A patch of protein surface that mixes greasy side chains with acidic ones poses a chemical problem: a binder has to cover the first kind without stranding the charges of the second away from water. The patch here belongs to ferrous iron transport protein A from a Bacillota bacterium, and the binder is a nanobody. Every structure and outcome below comes from computation, with the effect of each edit inferred from a prediction and never measured.

The target: MGKEKSPPPAPLTCWPAGSWGTVVDLAAEDDAQLAKLLALGIIPGVRLRILRRSPCWIIQIGFTRLALDETLARTILLLPDHPPGVSAFDRDG

The starting nanobody, our first working design: QVQLVESGGGLVQVGGSLRLSCVVSGSISNYLLMGWYRQAPGKRREMVADIFNNGSTIYAGSVKGRFTISRDNAKKTSYLQMNNVKPEDTGVYYCRLLSSSQYWGQGTQVTVSS

Numbering runs sequentially along each chain, with no antibody scheme. At the outset, the binder's Tyr37 hydrogen-bonds to target Asp25, while its Arg96 forms a salt bridge with that aspartate and a hydrogen bond to the backbone of target Leu26. Edits always refer to the binder.

Round 1 tries L32V/L33G/F52Y/S101G, and predicted affinity is far lower. Binder Leu32 in CDR1 had rested on target Pro44, and Phe52 in CDR2 on target Val24, but the variant has no reliable pose. Trimming leucines and introducing flexible glycines may weaken the binding face, though no edit can be singled out.

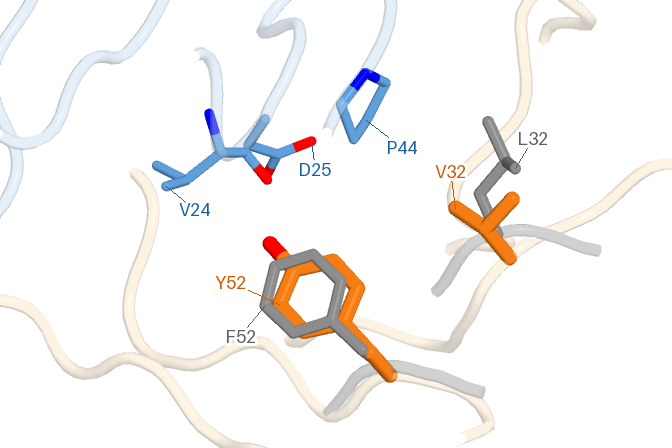
F52Y and L32V on the earlier pose near target Val24, Asp25 and Pro44, with old side chains gray, new ones orange and target residues blue. Only one of the repeated predictions is pictured each time, with dashes for its possible hydrogen bonds; the text follows the consensus of the predictions, so the two can differ.

In round 2, I58W comes out far behind in the prediction. Ile58, in CDR2, had lain against target Pro9, and with tryptophan there the model cannot settle on a complex. Perhaps the larger ring does not fit this arrangement of the two proteins.

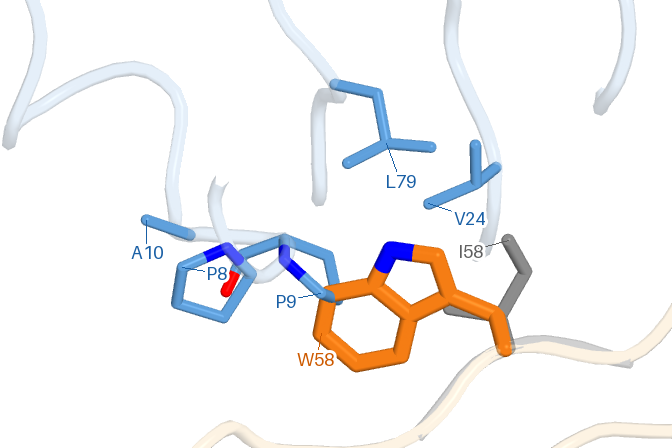
I58W on the earlier pose, beside target Pro9, Val24 and Leu79.

S101D, in round 3, is computed to be strongly unfavorable. Ser101 in CDR3 only grazed target Leu34, and the variant finds no dependable placement. Target Asp31 lies nearby, so repulsion between carboxylates is a reasonable inference.

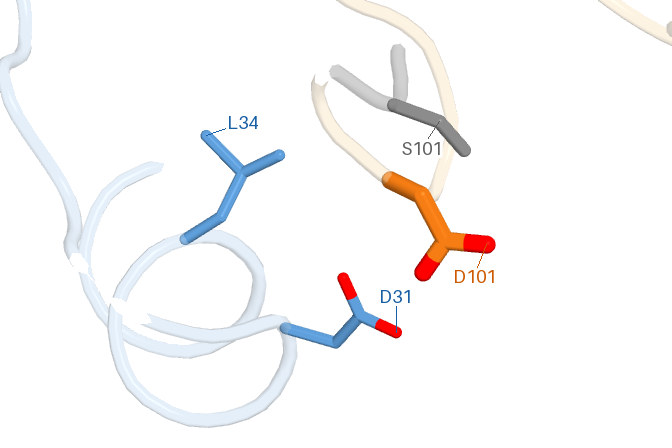
S101D with target Asp31 and Leu34.

Round 4 brings D50N/F52L/S56N/Y59R, all in CDR2, and predicted affinity is higher. Binder Asp50 had sat close to the like charge of target Asp25; neutral Asn50 instead hydrogen-bonds to the backbone of target Val24. The pose shifts, and Leu52 meets target Pro44, as does binder Leu33. Asn56 and Arg59 make no lasting contact. Relief of repulsion is a plausible explanation, though it is not tested alone. All four edits enter the working design.

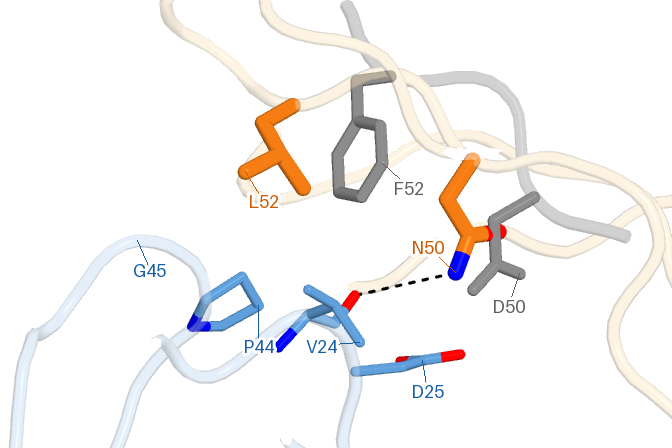
D50N and F52L with target Val24, Asp25, Pro44 and Gly45.

With L33G/L52E/R96E/S99V, round 5 is much less likely to bind, by the model. No credible pose remains. The edits remove the binder leucines covering target Pro44 and turn the partner of target Asp25 into another acid, and either change could be costly.

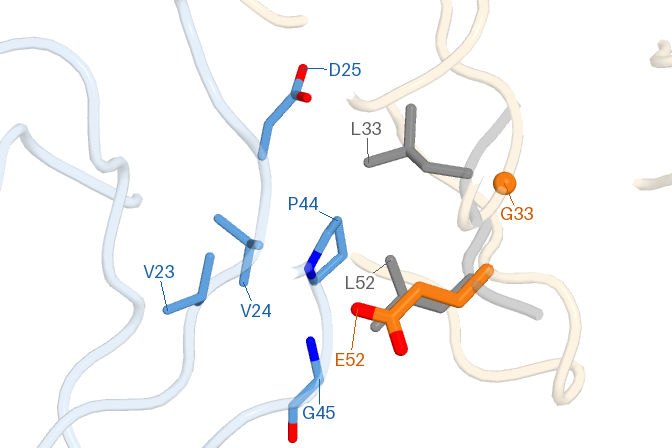
L52E and L33G on the earlier pose, near target Val24, Asp25 and Pro44.

Round 6 makes the single edit Q102K, which comes out behind in the prediction. Gln102 in CDR3 had packed against target Ala28 and hydrogen-bonded to its backbone. Lysine does neither, merely brushing target Asp25 in a different pose. A positive charge is evidently not useful everywhere on an acidic surface.

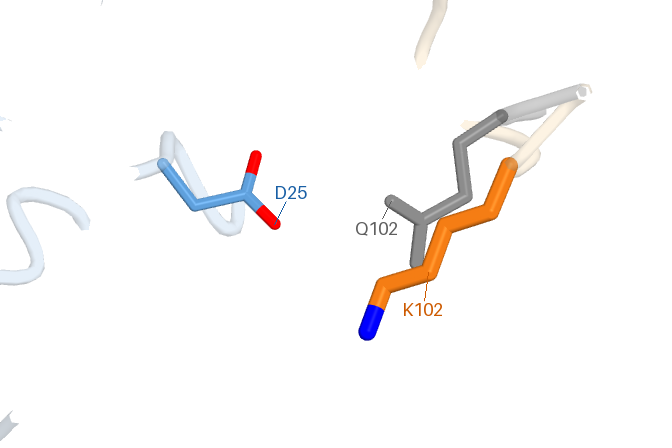
Q102K beside target Asp25, with the old binder overlaid on the new pose.

Predicted affinity is far lower for round 7, L32I/L33H/R59K/S101H. Binder Leu32 had touched target Leu38, and Leu33 had covered target Asp25 and Pro44; the variant cannot be placed with confidence. A polar ring may suit position 33 poorly, but the other edits cloud that reading.

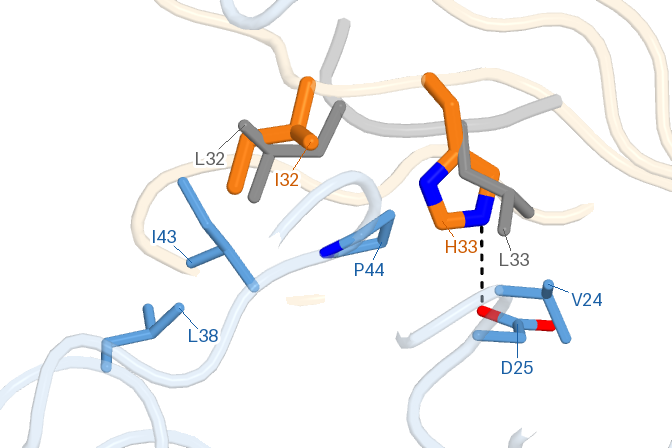
L33H and L32I with target Asp25, Leu38, Ile43 and Pro44.

L52S/N56Y/R59Y, in round 8, leaves predicted affinity about the same. In a different pose, Ser52 meets target Leu38 in place of Pro44, and Tyr56 gains packing on target Gly41 and Ile43. Tyr59 stays unengaged. The new aromatic contact may offset the lost leucine, and the working design is unchanged.

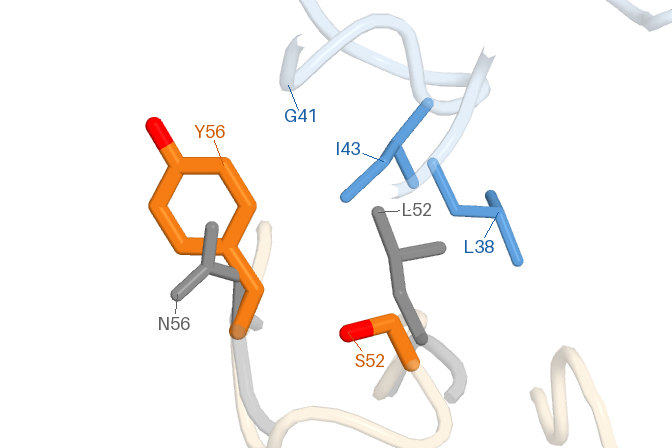
L52S and N56Y near target Leu38, Gly41 and Ile43, with the old binder overlaid on the new pose.

Round 9 returns to I58W, which comes out ahead in the prediction. Ile58 had been resting on target Val24. After a shift in pose, the indole spreads across target Pro9, Leu79, Ala88 and Phe89, and binder Leu52 also reaches Phe89. A broad ring suits such a nonpolar cluster. Only the round 4 edits separate this test from round 2, so they presumably let the tryptophan fit: an edit's value depends on its neighbors. Trp58 is kept.

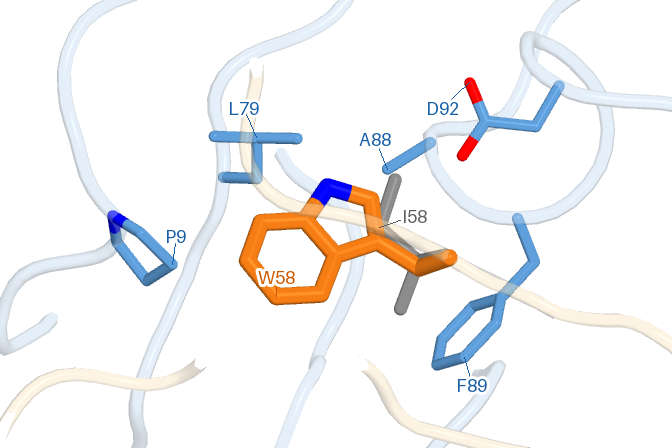
I58W among target Pro9, Leu79, Ala88 and Phe89, with the old binder overlaid on the new pose.

The round 10 combination, L52A/R96E/S100G, is computed to be highly unfavorable. No trustworthy complex emerges. Alanine is short for the span from target Pro44 to Phe89, and glutamate cannot replace the arginine's salt bridge. Binder Ser100 had only skimmed target Leu34 and Leu38.

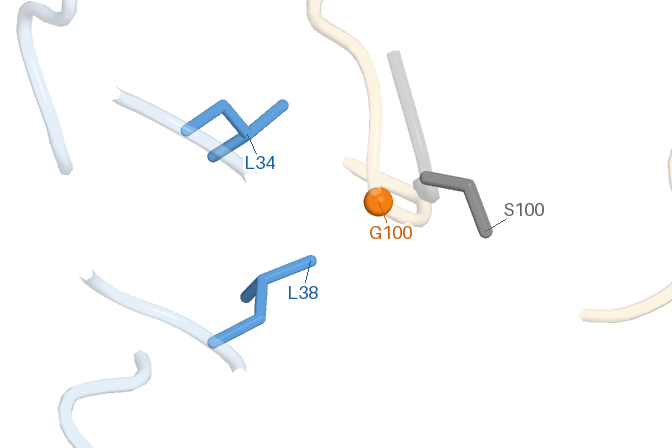
S100G on the earlier pose, near target Leu34 and Leu38.

Round 11, R59Y/L98R/S101H, falls far behind in the prediction. Leu98 in CDR3 had nestled among target Leu26, Leu34 and Pro44. In a different pose, Arg98 keeps Leu34 and hydrogen-bonds to the Leu26 backbone but loses Pro44, while Tyr59 and His101 hold no steady contact. A charge in this greasy spot is the likeliest liability.

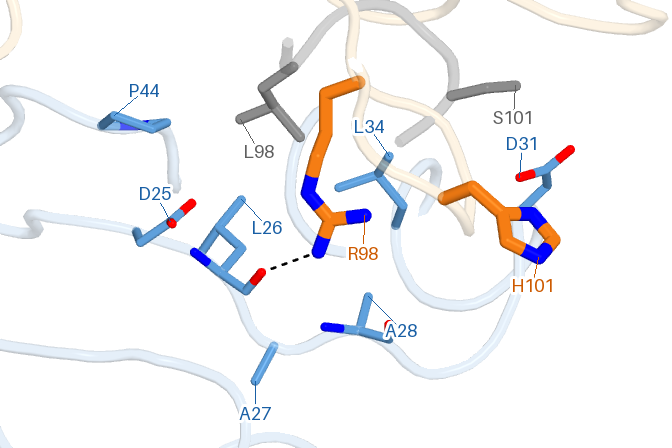
L98R and S101H with target Leu26, Asp31, Leu34 and Pro44.

For round 12 the edits are L33I/N50T/N56Q/R59K, and the model makes binding much less likely. Ile33 keeps target Pro44 but leaves Asp25, and Thr50 preserves the bond to the target's Val24 backbone. Binder Leu52 loses target Phe89, and Trp58 trades target Pro9 for Thr22, Val24 and Gly45. These conservative edits may disturb neighboring packing, but the contacts do not explain so large a drop.

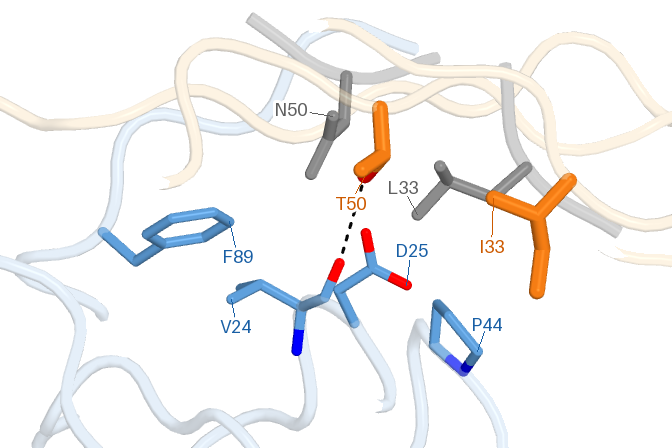
L33I and N50T with target Val24, Asp25, Pro44 and Phe89.

L32I/S101K/Q102I is computed to be favorable in round 13. Ile32 packs against target Leu38 and Pro44, where leucine had made only glancing contacts. Lys101 lies against target Asp31, a sensible pairing of charges, although no salt bridge appears. Ile102 gives up glutamine's hydrogen bond but still covers target Ala28. The credit cannot be divided, and all three edits join the working design.

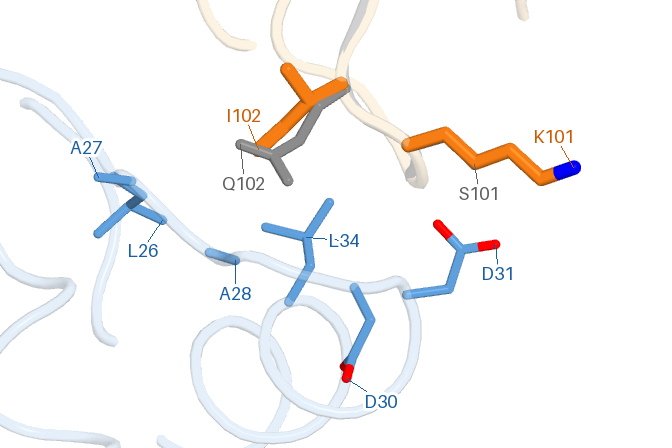
Q102I and S101K with target Ala28, Asp31 and Leu34.

Round 14 tests R96E alone, and predicted affinity is far lower. Arg96 in CDR3 had paired with target Asp25 and bonded to the Leu26 backbone; the glutamate variant has no convincing pose. It presumably swaps attraction for repulsion while losing a hydrogen-bond donor. This edit could by itself account for rounds 5 and 10.

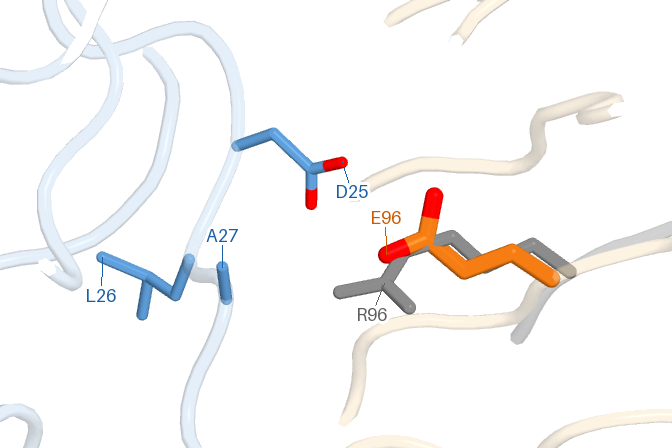
R96E with target Asp25, Leu26 and Ala27.

In round 15, L98A/S99D/S100T lands far behind in the prediction. The complex is too uncertain to read. Alanine probably leaves a gap among target Leu26, Leu34 and Pro44, while Asp99 puts a charge where serine had skirted target Leu34 and Leu38.

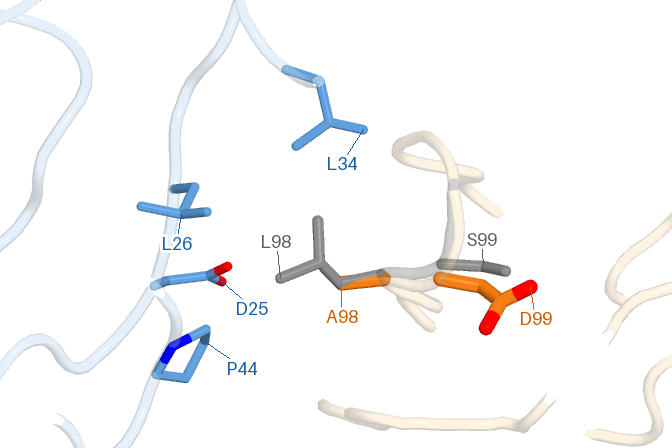
L98A and S99D on the earlier pose, near target Leu26, Leu34 and Pro44.

N50I/T57E/W58Y/S100P, in round 16, is far less likely to bind, by the model. Ile50 touches target Val24, but its side chain cannot hydrogen-bond. As the pose shifts, Tyr58 settles on target Thr22, Val24 and Leu79, abandoning Pro9, Ala88 and Phe89. Glu57 makes no steady contact and Pro100 only faint ones. Binder Ile102 gains contacts with target Asp30 and Asp31, apparently too little compensation.

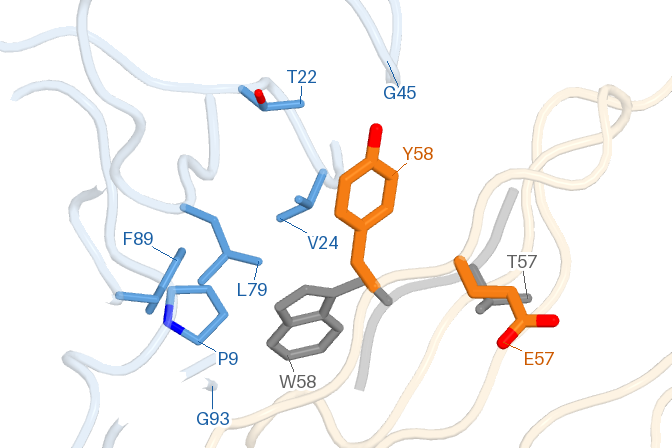
W58Y and T57E with target Pro9, Thr22, Val24, Leu79 and Phe89.

Round 17 combines N56T/W58Y/R59Y, and predicted affinity is lower. Tyr58 moves as it did in round 16, and binder Asn50 and Leu52 both lose target Phe89. Thr56 and Tyr59 offer little contact. The repeated pattern suggests that the smaller ring cannot hold the cluster that tryptophan spans.

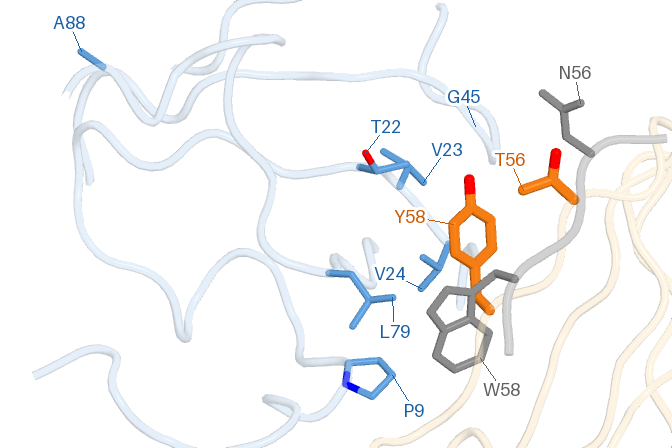
W58Y and N56T with target Pro9, Thr22, Val24, Leu79 and Ala88.

In round 18, L52M/W58L/R96K/S100Y is computed to be unfavorable. Lys96 retains the salt bridge to target Asp25 and the bond to the Leu26 backbone, and Tyr100 remains peripheral. Leu58 reaches only target Val24, however, and Met52 keeps target Pro44 while exchanging Phe89 for Gly45. Lost nonpolar coverage seems the likelier cause than the lysine.

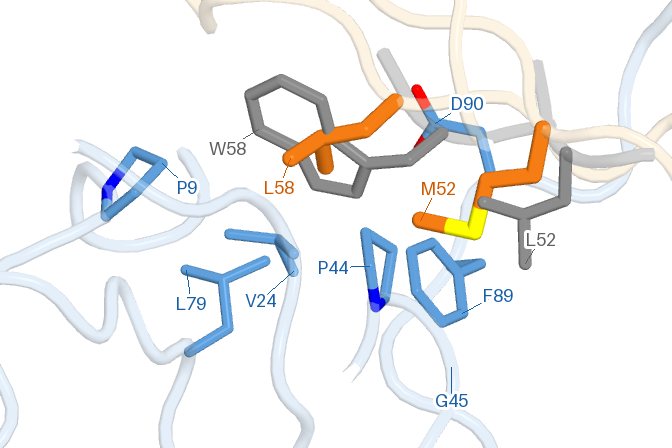
W58L and L52M with target Pro9, Val24, Pro44, Leu79 and Phe89.

The best design overall is that of round 13, carrying L32I/D50N/F52L/S56N/I58W/Y59R/S101K/Q102I. It is far ahead of the start in the prediction, although its modelled interface is only moderately confident.

Its sequence: QVQLVESGGGLVQVGGSLRLSCVVSGSISNYILMGWYRQAPGKRREMVANILNNGNTWRAGSVKGRFTISRDNAKKTSYLQMNNVKPEDTGVYYCRLLSSKIYWGQGTQVTVSS

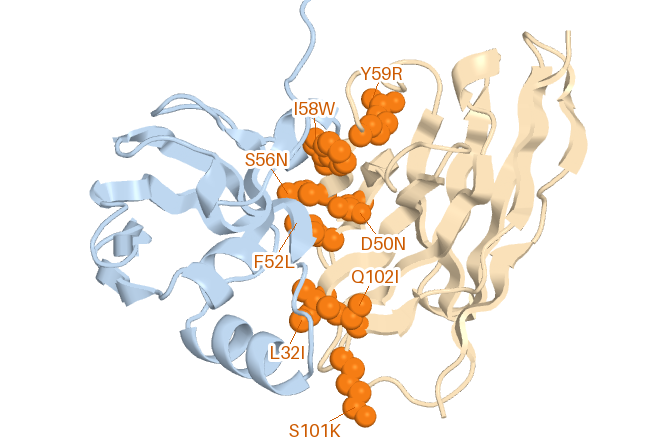
The final complex, with the target pale blue, the binder pale orange and side chains that differ from the start as orange spheres.

The predictions favor a polar anchor surrounded by well-fitted nonpolar side chains. Target Asp25 calls for a positive partner at binder position 96, best supported as arginine, with Tyr37 adding a hydrogen bond and neutral Asn50 engaging the target's Val24 backbone. The target's Pro9, Leu79, Ala88 and Phe89 favor tryptophan at 58, provided the surrounding CDR2 carries the round 4 edits. Its Leu26, Leu34, Leu38 and Pro44 are best covered by aliphatic residues: in the binder, Ile32 and leucines at 33, 52 and 98. Lys101 beside target Asp31 and Ile102 on target Ala28 complete the edge, though their support comes only from a combined change.

The clearest things to avoid are acids at binder positions 96 and 101 and lysine at 102. Less certainly, since these changes never come alone, the predictions also disfavor shrinking Trp58 once it is seated, and replacing Leu33 or Leu98 with small or polar residues.